A nanobody interface with a HEPN domain-containing protein

The starting design is a nanobody of 113 residues that sits against a largely helical surface of a HEPN domain-containing protein from Desulfobacterales. All structures and binding effects described here come from computation rather than measurement.

Target sequence: MPAKDKHLDIIDRNYKTLIHLSNPEPSDYTEWCIIIIYYMAFHYIQAYLDVNINEHPSSHAVLQNKIKNITQLKPLYGKYRQLEDDSRKARYEGQGFTIYSIRSDNLKNFQEIQNMIFTLLNIQDRQKYDLYKLFPLKRHS

Starting nanobody sequence: EVQLVESGGGVVQPGGSLRLSCVASRITLSDNMMAWYRQTPGNQRDWLATITSDDYKLYADSVKGRFTVSRDNAKNTVYLQMNSLRPEDTALYYCRDENNNYWGQGTLVTVSS

Co-folded model of the target and the binder:
């Protein structure tokens, strides 16, 4: 299986895990939701690097540098960094996140990364994931 | 219902210019990633240009330097300025809201002498 398709399949599995963690109450597992959202974005970038430059960076630092320095990915750099920073905070600092901050920051950044990678890889045979459905505002956080 | 309506297409001579507009109803385009595509009969839609939520602009190599994407949030409108048009630019042009996956119905551009 091409490495791009492997990454897209991993994203699909992470989406299914996110469904489980966000239901019935996304506020119960916000740290894990943040971590999974980051890894979905990570695998989108990996899919791009596989297709366009045949690279498979194993280091988060190397991958960040690639985003910063590849013209088509450069607009994603700040968005990706914020997702990664929040993932580290969720793993190591015990920082809680609200549904509001997840929607305004993490989901917005993820959506832009997903949209850009779908365009750049011309993905027409899959649907984009709508993560906003998993974090509704009508539940208090 | 949500609608994206493209306008500004028409017949133009090679080397000419056109400005396409994409107006949205029932959704706000501010903060959305918006894109332009085009399609010739029997082919997939080809990506041309994207404007990100923070106004970063990306172009396909085939149109870089000739086309410019922009937006006016006050008018809820996205534009495609097309300069130095060529006969191969003849196509049906679509705008797309990448956040919500809505397509417009398209506006026809014909470049012929």
């Amino acid at each position: 299986m091409p490495a791009k398709d492997k990454h897209l399949d991993i994203i699909d599995r992470n989406y299914k895990t996110l469904i489980h963690l966000s239901n019935p109450e996304p506020s119960d597992y916000t740290e894990w939701c943040i971590i999974i959202i980051y890894y979905m974005a990570f695998h989108y970038i990996q899919a791009y690097l596989d297709v366009n430059i045949n690279e498979h960076p194993s280091s988060h630092a190397v991958l960040q540098n690639k985003i910063k320095n590849i013209t088509q990915l450069k607009p994603l750099y700040g968005k990706y960094r914020q997702l990664e920073d929040d993932s580290r905070k969720a793993r190591y600092e015990g920082q809680g996140f609200t549904i509001y901050s997840i929607r305004s920051d993490n989901l917005k950044n993820f959506q832009e990364i997903q949209n850009m990678i779908f365009t750049l890889l011309n993905i027409q045979d899959r649907q984009k994931y709508d993560l906003y459905k998993l974090f509704p505002l009508k539940r208090h956080s | 219902e949500v609608q994206l309506v493209e306008s500004g297409g028409g017949v133009v001579q090679p080397g000419g210019s056109l400005r396409l507009s994409c107006v949205a109803s029932r959704i706000t385009l501010s903060d959305n990633m918006m894109a332009w595509y085009r399609q010739t009969p029997g082919n997939q839609r080809d990506w041309l240009a994207t404007i990100t939520s923070d106004d970063y602009k990306l172009y396909a190599d085939s149109v870089k330097g000739r086309f410019t994407v922009s937006r006016d949030n006050a008018k809820n409108t996205v534009y495609l300025q097309m300069n130095s048009l060529r006969p191969e630019d003849t196509a049906l042009y679509y705008c797309r809201d990448e956040n919500n996956n809505y397509w417009g119905q398209g506006t026809l551009v014909t470049v012929s002498s």

Residues are numbered sequentially along each chain, not by an antibody scheme. The nanobody's CDR2 lies over the target's Gln72, Pro75, Lys79, Glu112 and Met116, while CDR3 makes polar contacts with Gln111, Asn115, Thr119 and the loop residue Lys128. Met33 of CDR1 rests between them, and framework residues Trp47 and Gln44 reach the target's Thr119 and Gln124. Every replacement is made in the nanobody and compared with the working design, the best found up to that step.

The first step is S53N, in CDR2, where serine forms both backbone and side-chain hydrogen bonds with the target's Glu112. Swapped into the working design, the change is predicted to impair binding severely. Asparagine still bonds to Glu112 and packs against it, but the backbone bond disappears, and the nanobody's Asp54 is no longer close to that glutamate. The loop may sit less well, although these contacts hardly explain so large a loss.

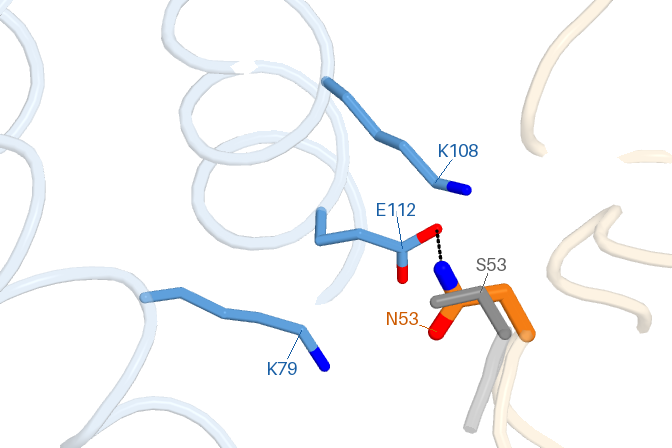
S53N beside the target's Lys79, Lys108 and Glu112, with the old side chain gray, the new one orange and target residues blue. Only one of the repeated predictions is pictured each time, with dashes for its possible hydrogen bonds; the text counts only contacts that most of the models share.

Next door, D54S replaces an aspartate that forms a salt bridge with the target's Lys79 while lying near the like charge of Glu112. For this variant, binding probably deteriorates sharply. No reliable complex emerges, which suggests that the salt bridge is worth more than any relief from repulsion.

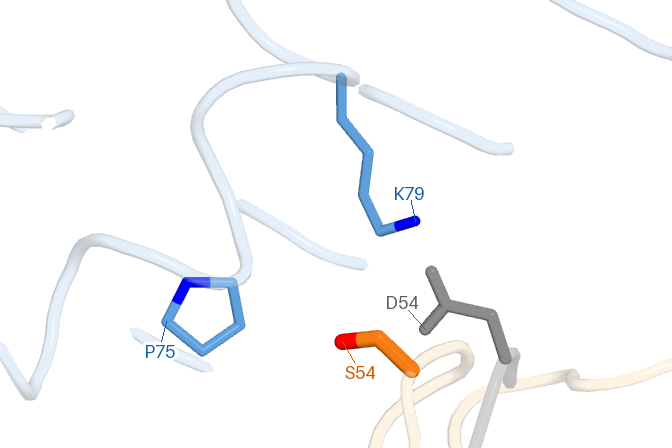
D54S with the target's Pro75 and Lys79.

S53D returns to the serine that bonds with the target's Glu112. It is expected to weaken binding greatly, and the model cannot place the nanobody with certainty. A carboxylate here would face another carboxylate, with no donor to replace the serine hydroxyl.

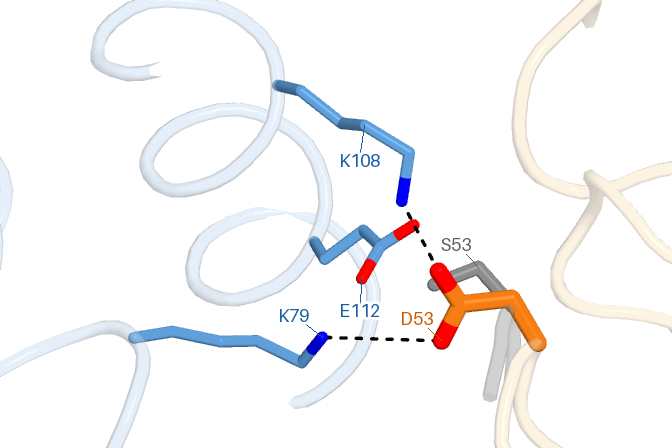
S53D with the target's Lys79, Lys108 and Glu112.

T52S removes a methyl group from a CDR2 threonine that only grazes the target's Glu112 and Met116. The computed result is much weaker binding, with no settled pose. Such light contacts do not account for this, though the branched side chain may help to shape the loop.

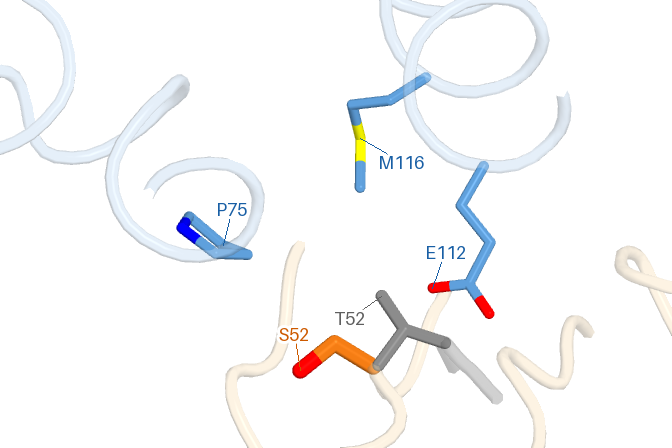
T52S with the target's Pro75, Glu112 and Met116.

The next step pairs L58M with N99R. Leu58 of CDR2 rests on the target's Gln72 and Met116, and Asn99 of CDR3 hydrogen-bonds to Gln111 and Asn115. Predicted binding trails that of the working design by a wide margin, and the docking becomes uncertain. A long arginine could disrupt the close pairing of amides, but its effect cannot be separated from that of the methionine.

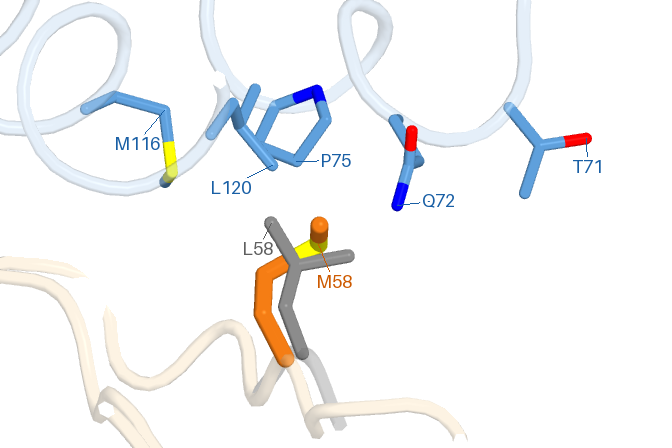
L58M with the target's Gln72, Pro75, Met116 and Leu120.

S53E puts a longer acidic side chain in place of the serine bonded to the target's Glu112. The modelled outcome is a large loss, again without a dependable pose. Extra reach apparently does not let a negative charge escape Glu112.

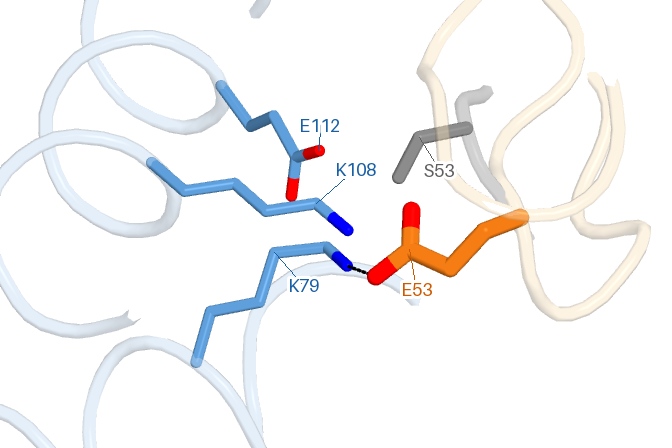
S53E with the target's Lys79, Lys108 and Glu112.

In CDR3, N101Q lengthens an asparagine that hydrogen-bonds to the target's Lys128. The change is predicted to boost binding, and it enters the working design. Glutamine lies against the lysine instead of bonding to it. Its extra methylene may suit the lysine's aliphatic stem, although this exchange of contacts is only a partial explanation.

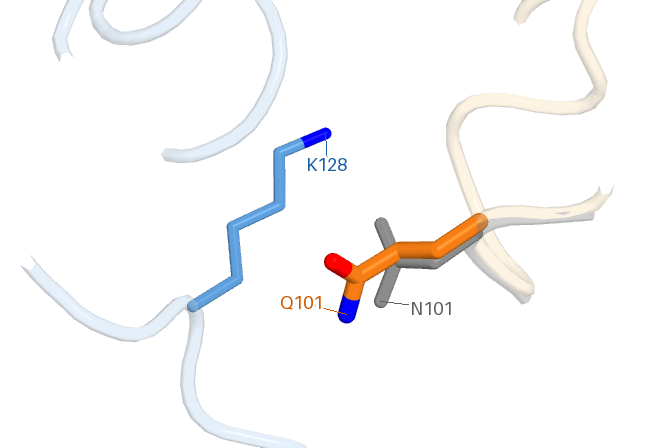
N101Q with the target's Lys128.

T52S is then combined with Q101R, altering the threonine at the fringe of the target's Glu112 and Met116 and the glutamine resting on Lys128. Binding probably deteriorates greatly, and no trustworthy pose is found. Arginine would bring positive charge up to a lysine, but T52S was already damaging alone and could account for the result.

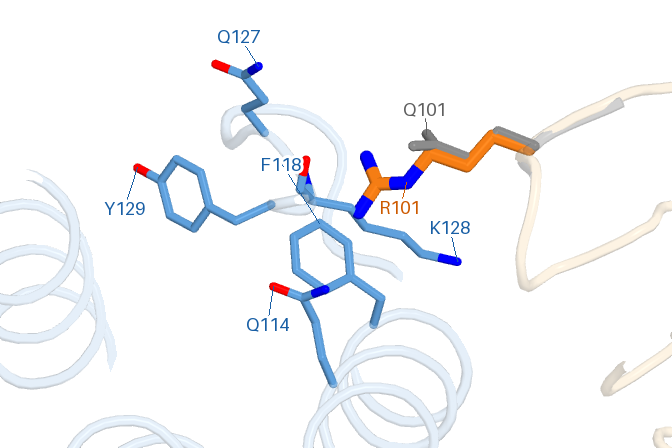
Q101R superposed on the working design's pose, with the target's Phe118, Gln127, Lys128 and Tyr129.

T50D and Y56F are both in CDR2, where Thr50 just brushes the target's Thr119 and Tyr56 lies on Pro75. Together they are expected to weaken binding greatly. The nanobody adopts a different pose, with Asp50 hydrogen-bonded to Asn115 and salt-bridged to Lys128, and Phe56 against Tyr132. These contacts look attractive individually, but they seem a poor substitute for the original arrangement.

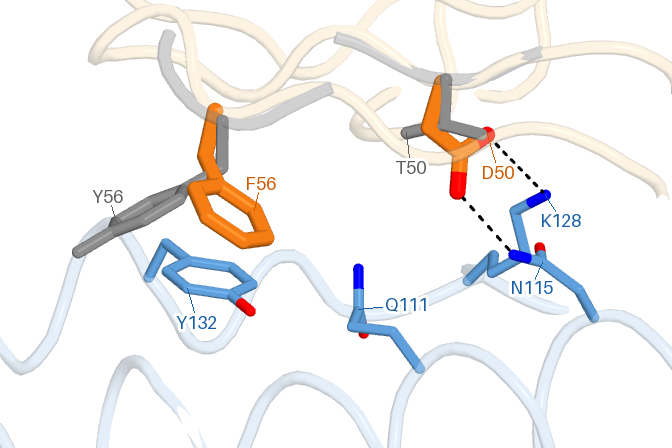
T50D and Y56F in superposed nanobodies, with the target's Gln111, Asn115, Lys128 and Tyr132.

E98T replaces a CDR3 glutamate that lies along the target's Asn115 and holds Lys128 through a salt bridge and a backbone hydrogen bond. Much weaker binding is computed, and the nanobody's position is left unresolved. Threonine has neither the charge nor the length for the salt bridge, which probably anchors this loop.

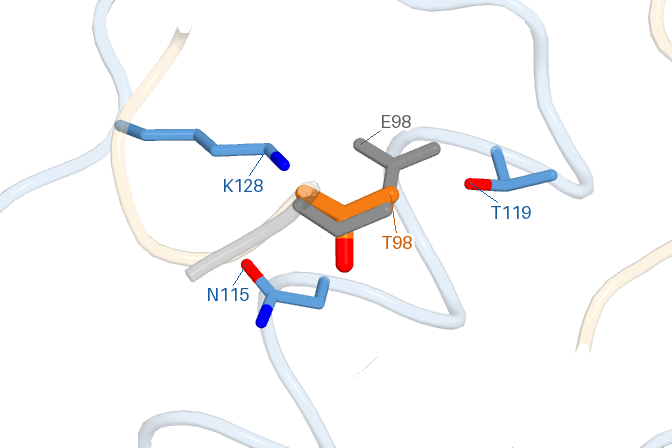
E98T superposed on the working design's pose, with the target's Asn115, Thr119 and Lys128.

M33K changes the CDR1 methionine nestled against the target's Glu112, Asn115 and Met116. Predicted binding falls far behind that of the working design, with no credible complex. Lysine might seem a natural partner for Glu112, but the cost of confining a charge beside Met116 plausibly outweighs that attraction.

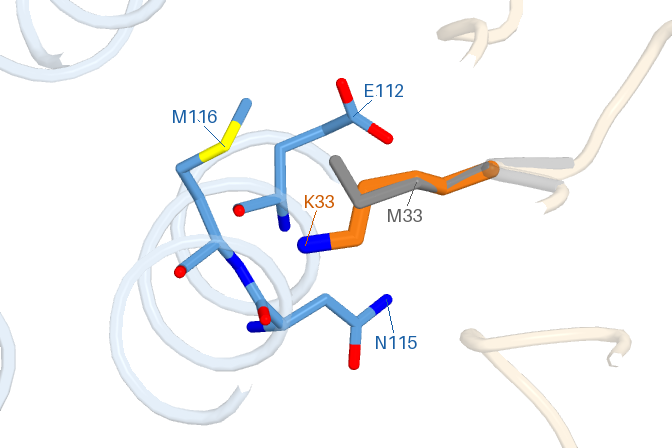
M33K superposed on the working design's pose, with the target's Glu112, Asn115 and Met116.

Y56V and E98Q together alter the tyrosine on the target's Pro75 and the glutamate paired with Lys128. The modelled outcome is a heavy loss, and the pose is indeterminate. Glutamine keeps the shape of glutamate without its charge, so the result agrees with a need for the salt bridge. Valine may also be too short to cover Pro75.

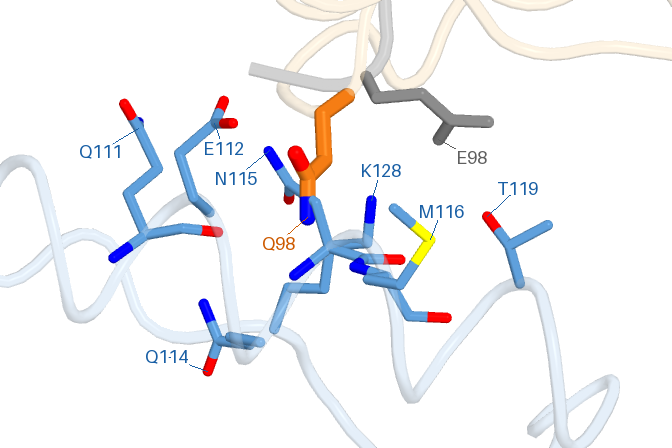
E98Q superposed on the working design's pose, with the target's Asn115, Thr119 and Lys128.

L58V shortens the CDR2 leucine, which in the current working design contacts the target's Pro75 and Met116. The change is predicted to strengthen binding and is carried forward. Valine keeps the contact with Met116, and the nanobody's Trp47 now reaches Leu120. The smaller side chain may let the two hydrophobic surfaces settle closer together.

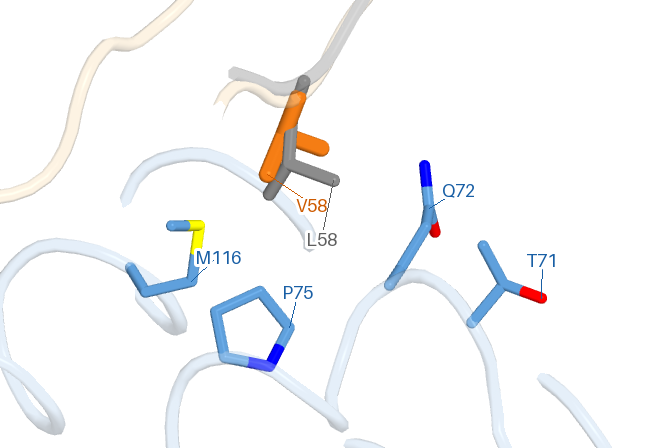
L58V with the target's Thr71, Gln72, Pro75 and Met116.

S53N is next tried with Y56L, replacing the serine bonded to the target's Glu112 and the tyrosine on Pro75. For this variant binding probably improves, and both replacements join the working design. Leu56 still covers Pro75, while Asn53 packs against Glu112, retains the backbone bond to it and hydrogen-bonds to Lys79. Elsewhere, the nanobody's Asp31 gains a salt bridge with Lys108, and its Tyr59 a backbone hydrogen bond with Gln72.

Asparagine at position 53 was strongly unfavorable in the starting design, so its value appears to depend on its surroundings. Smaller residues at 56 and 58 may allow CDR2 to seat differently, but neither replacement in this step can be credited alone.

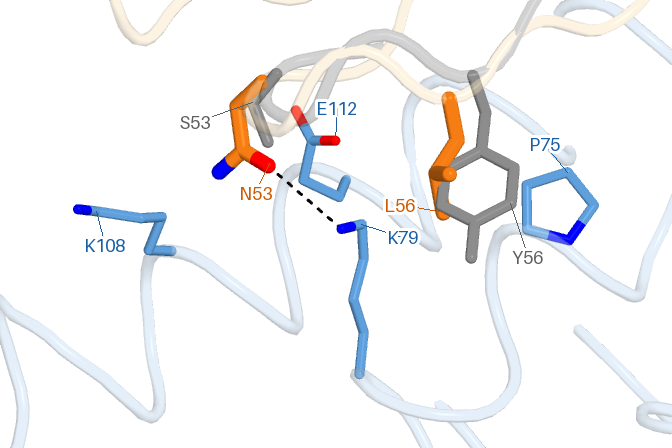
S53N and Y56L with the target's Pro75, Lys79, Lys108 and Glu112.

T52I and Y59W follow in CDR2. Thr52 now lies at the margins of the target's Pro75, Lys79 and Glu112, and Tyr59 makes the backbone bond to Gln72. The pair is expected to weaken binding greatly, and no clear pose results. Isoleucine removes a hydroxyl and tryptophan adds bulk, either of which could disturb the loop.

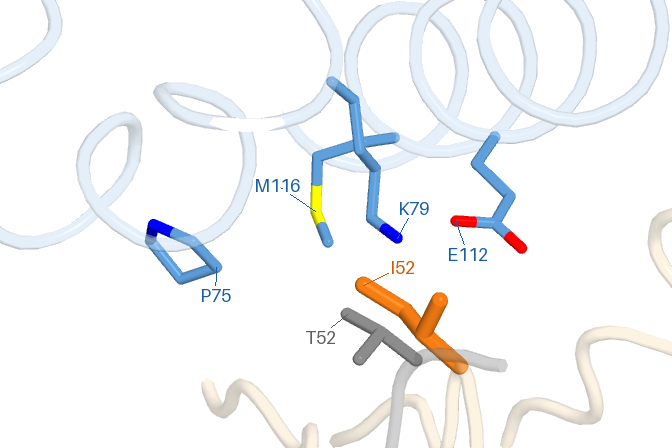
T52I with the target's Pro75, Lys79, Glu112 and Met116.

L56T with E98P changes the leucine covering the target's Pro75 and the glutamate that meets Asn115 and Lys128. Computed binding is far weaker, with the placement in doubt. Proline cannot form the salt bridge and constrains the backbone, while threonine offers Pro75 less hydrophobic surface. Both may contribute.

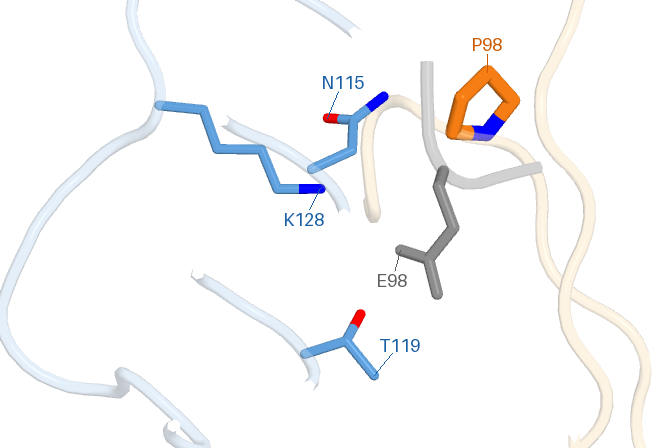
E98P superposed on the working design's pose, with the target's Asn115, Thr119 and Lys128.

D31Y and T50F introduce aromatic rings where Asp31 of CDR1 pairs with the target's Lys108 and Thr50 now rests on Met116. Predicted binding lags well behind that of the working design, and the model settles on no convincing complex. Tyrosine gives up a salt bridge and phenylalanine may crowd Met116, though their shares of the loss are unknown.

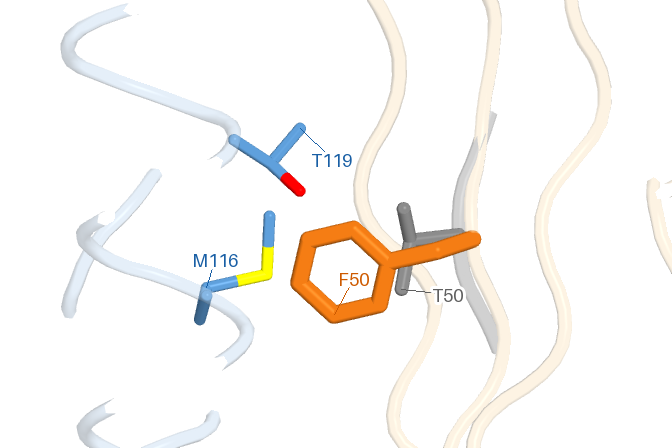
T50F superposed on the working design's pose, with the target's Met116 and Thr119.

The best design overall carries S53N, Y56L, L58V and N101Q. It is predicted to bind far better than the starting design, and its interface is modelled with confidence.

Final nanobody sequence: EVQLVESGGGVVQPGGSLRLSCVASRITLSDNMMAWYRQTPGNQRDWLATITNDDLKVYADSVKGRFTVSRDNAKNTVYLQMNSLRPEDTALYYCRDENNQYWGQGTLVTVSS

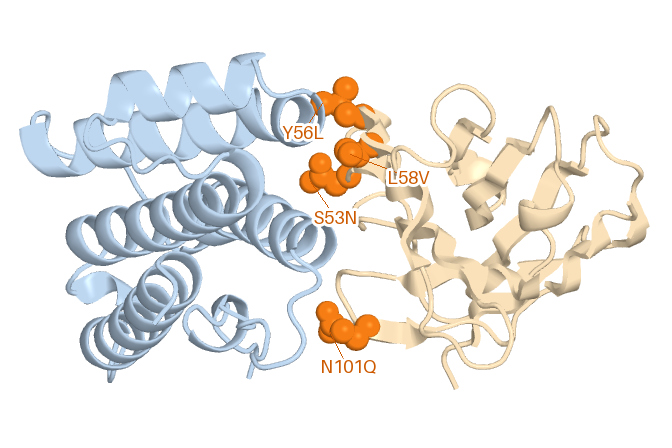
The whole final complex, with the target pale blue, the nanobody pale orange and side chains that differ from the start as orange spheres.

For this target, the predictions favor an uncharged, closely fitted center. The nanobody's Met33, Trp47, Thr50 and Val58 gather on the target's Met116, with Trp47 extending to Thr119 and Leu120, and Leu56 covering Pro75. Around this center, they favor acidic residues facing the target's lysines: Asp54 for Lys79, Glu98 for Lys128 and, on less direct evidence, Asp31 for Lys108. Neutral polar groups complete the interface, with Asn53 between Lys79 and Glu112, Asn99 against Gln111 and Asn115, and the Tyr59 backbone at Gln72. Glutamine is preferred to asparagine at position 101, although it makes no clear contact in the final model.

The predictions argue against an acid at position 53, a lysine at 33 and loss of the charge at 54 or 98. Threonine is best kept at 52 despite its faint contacts. Added bulk at 50, 59 or 99 is also suspect, though each was tried only alongside another replacement.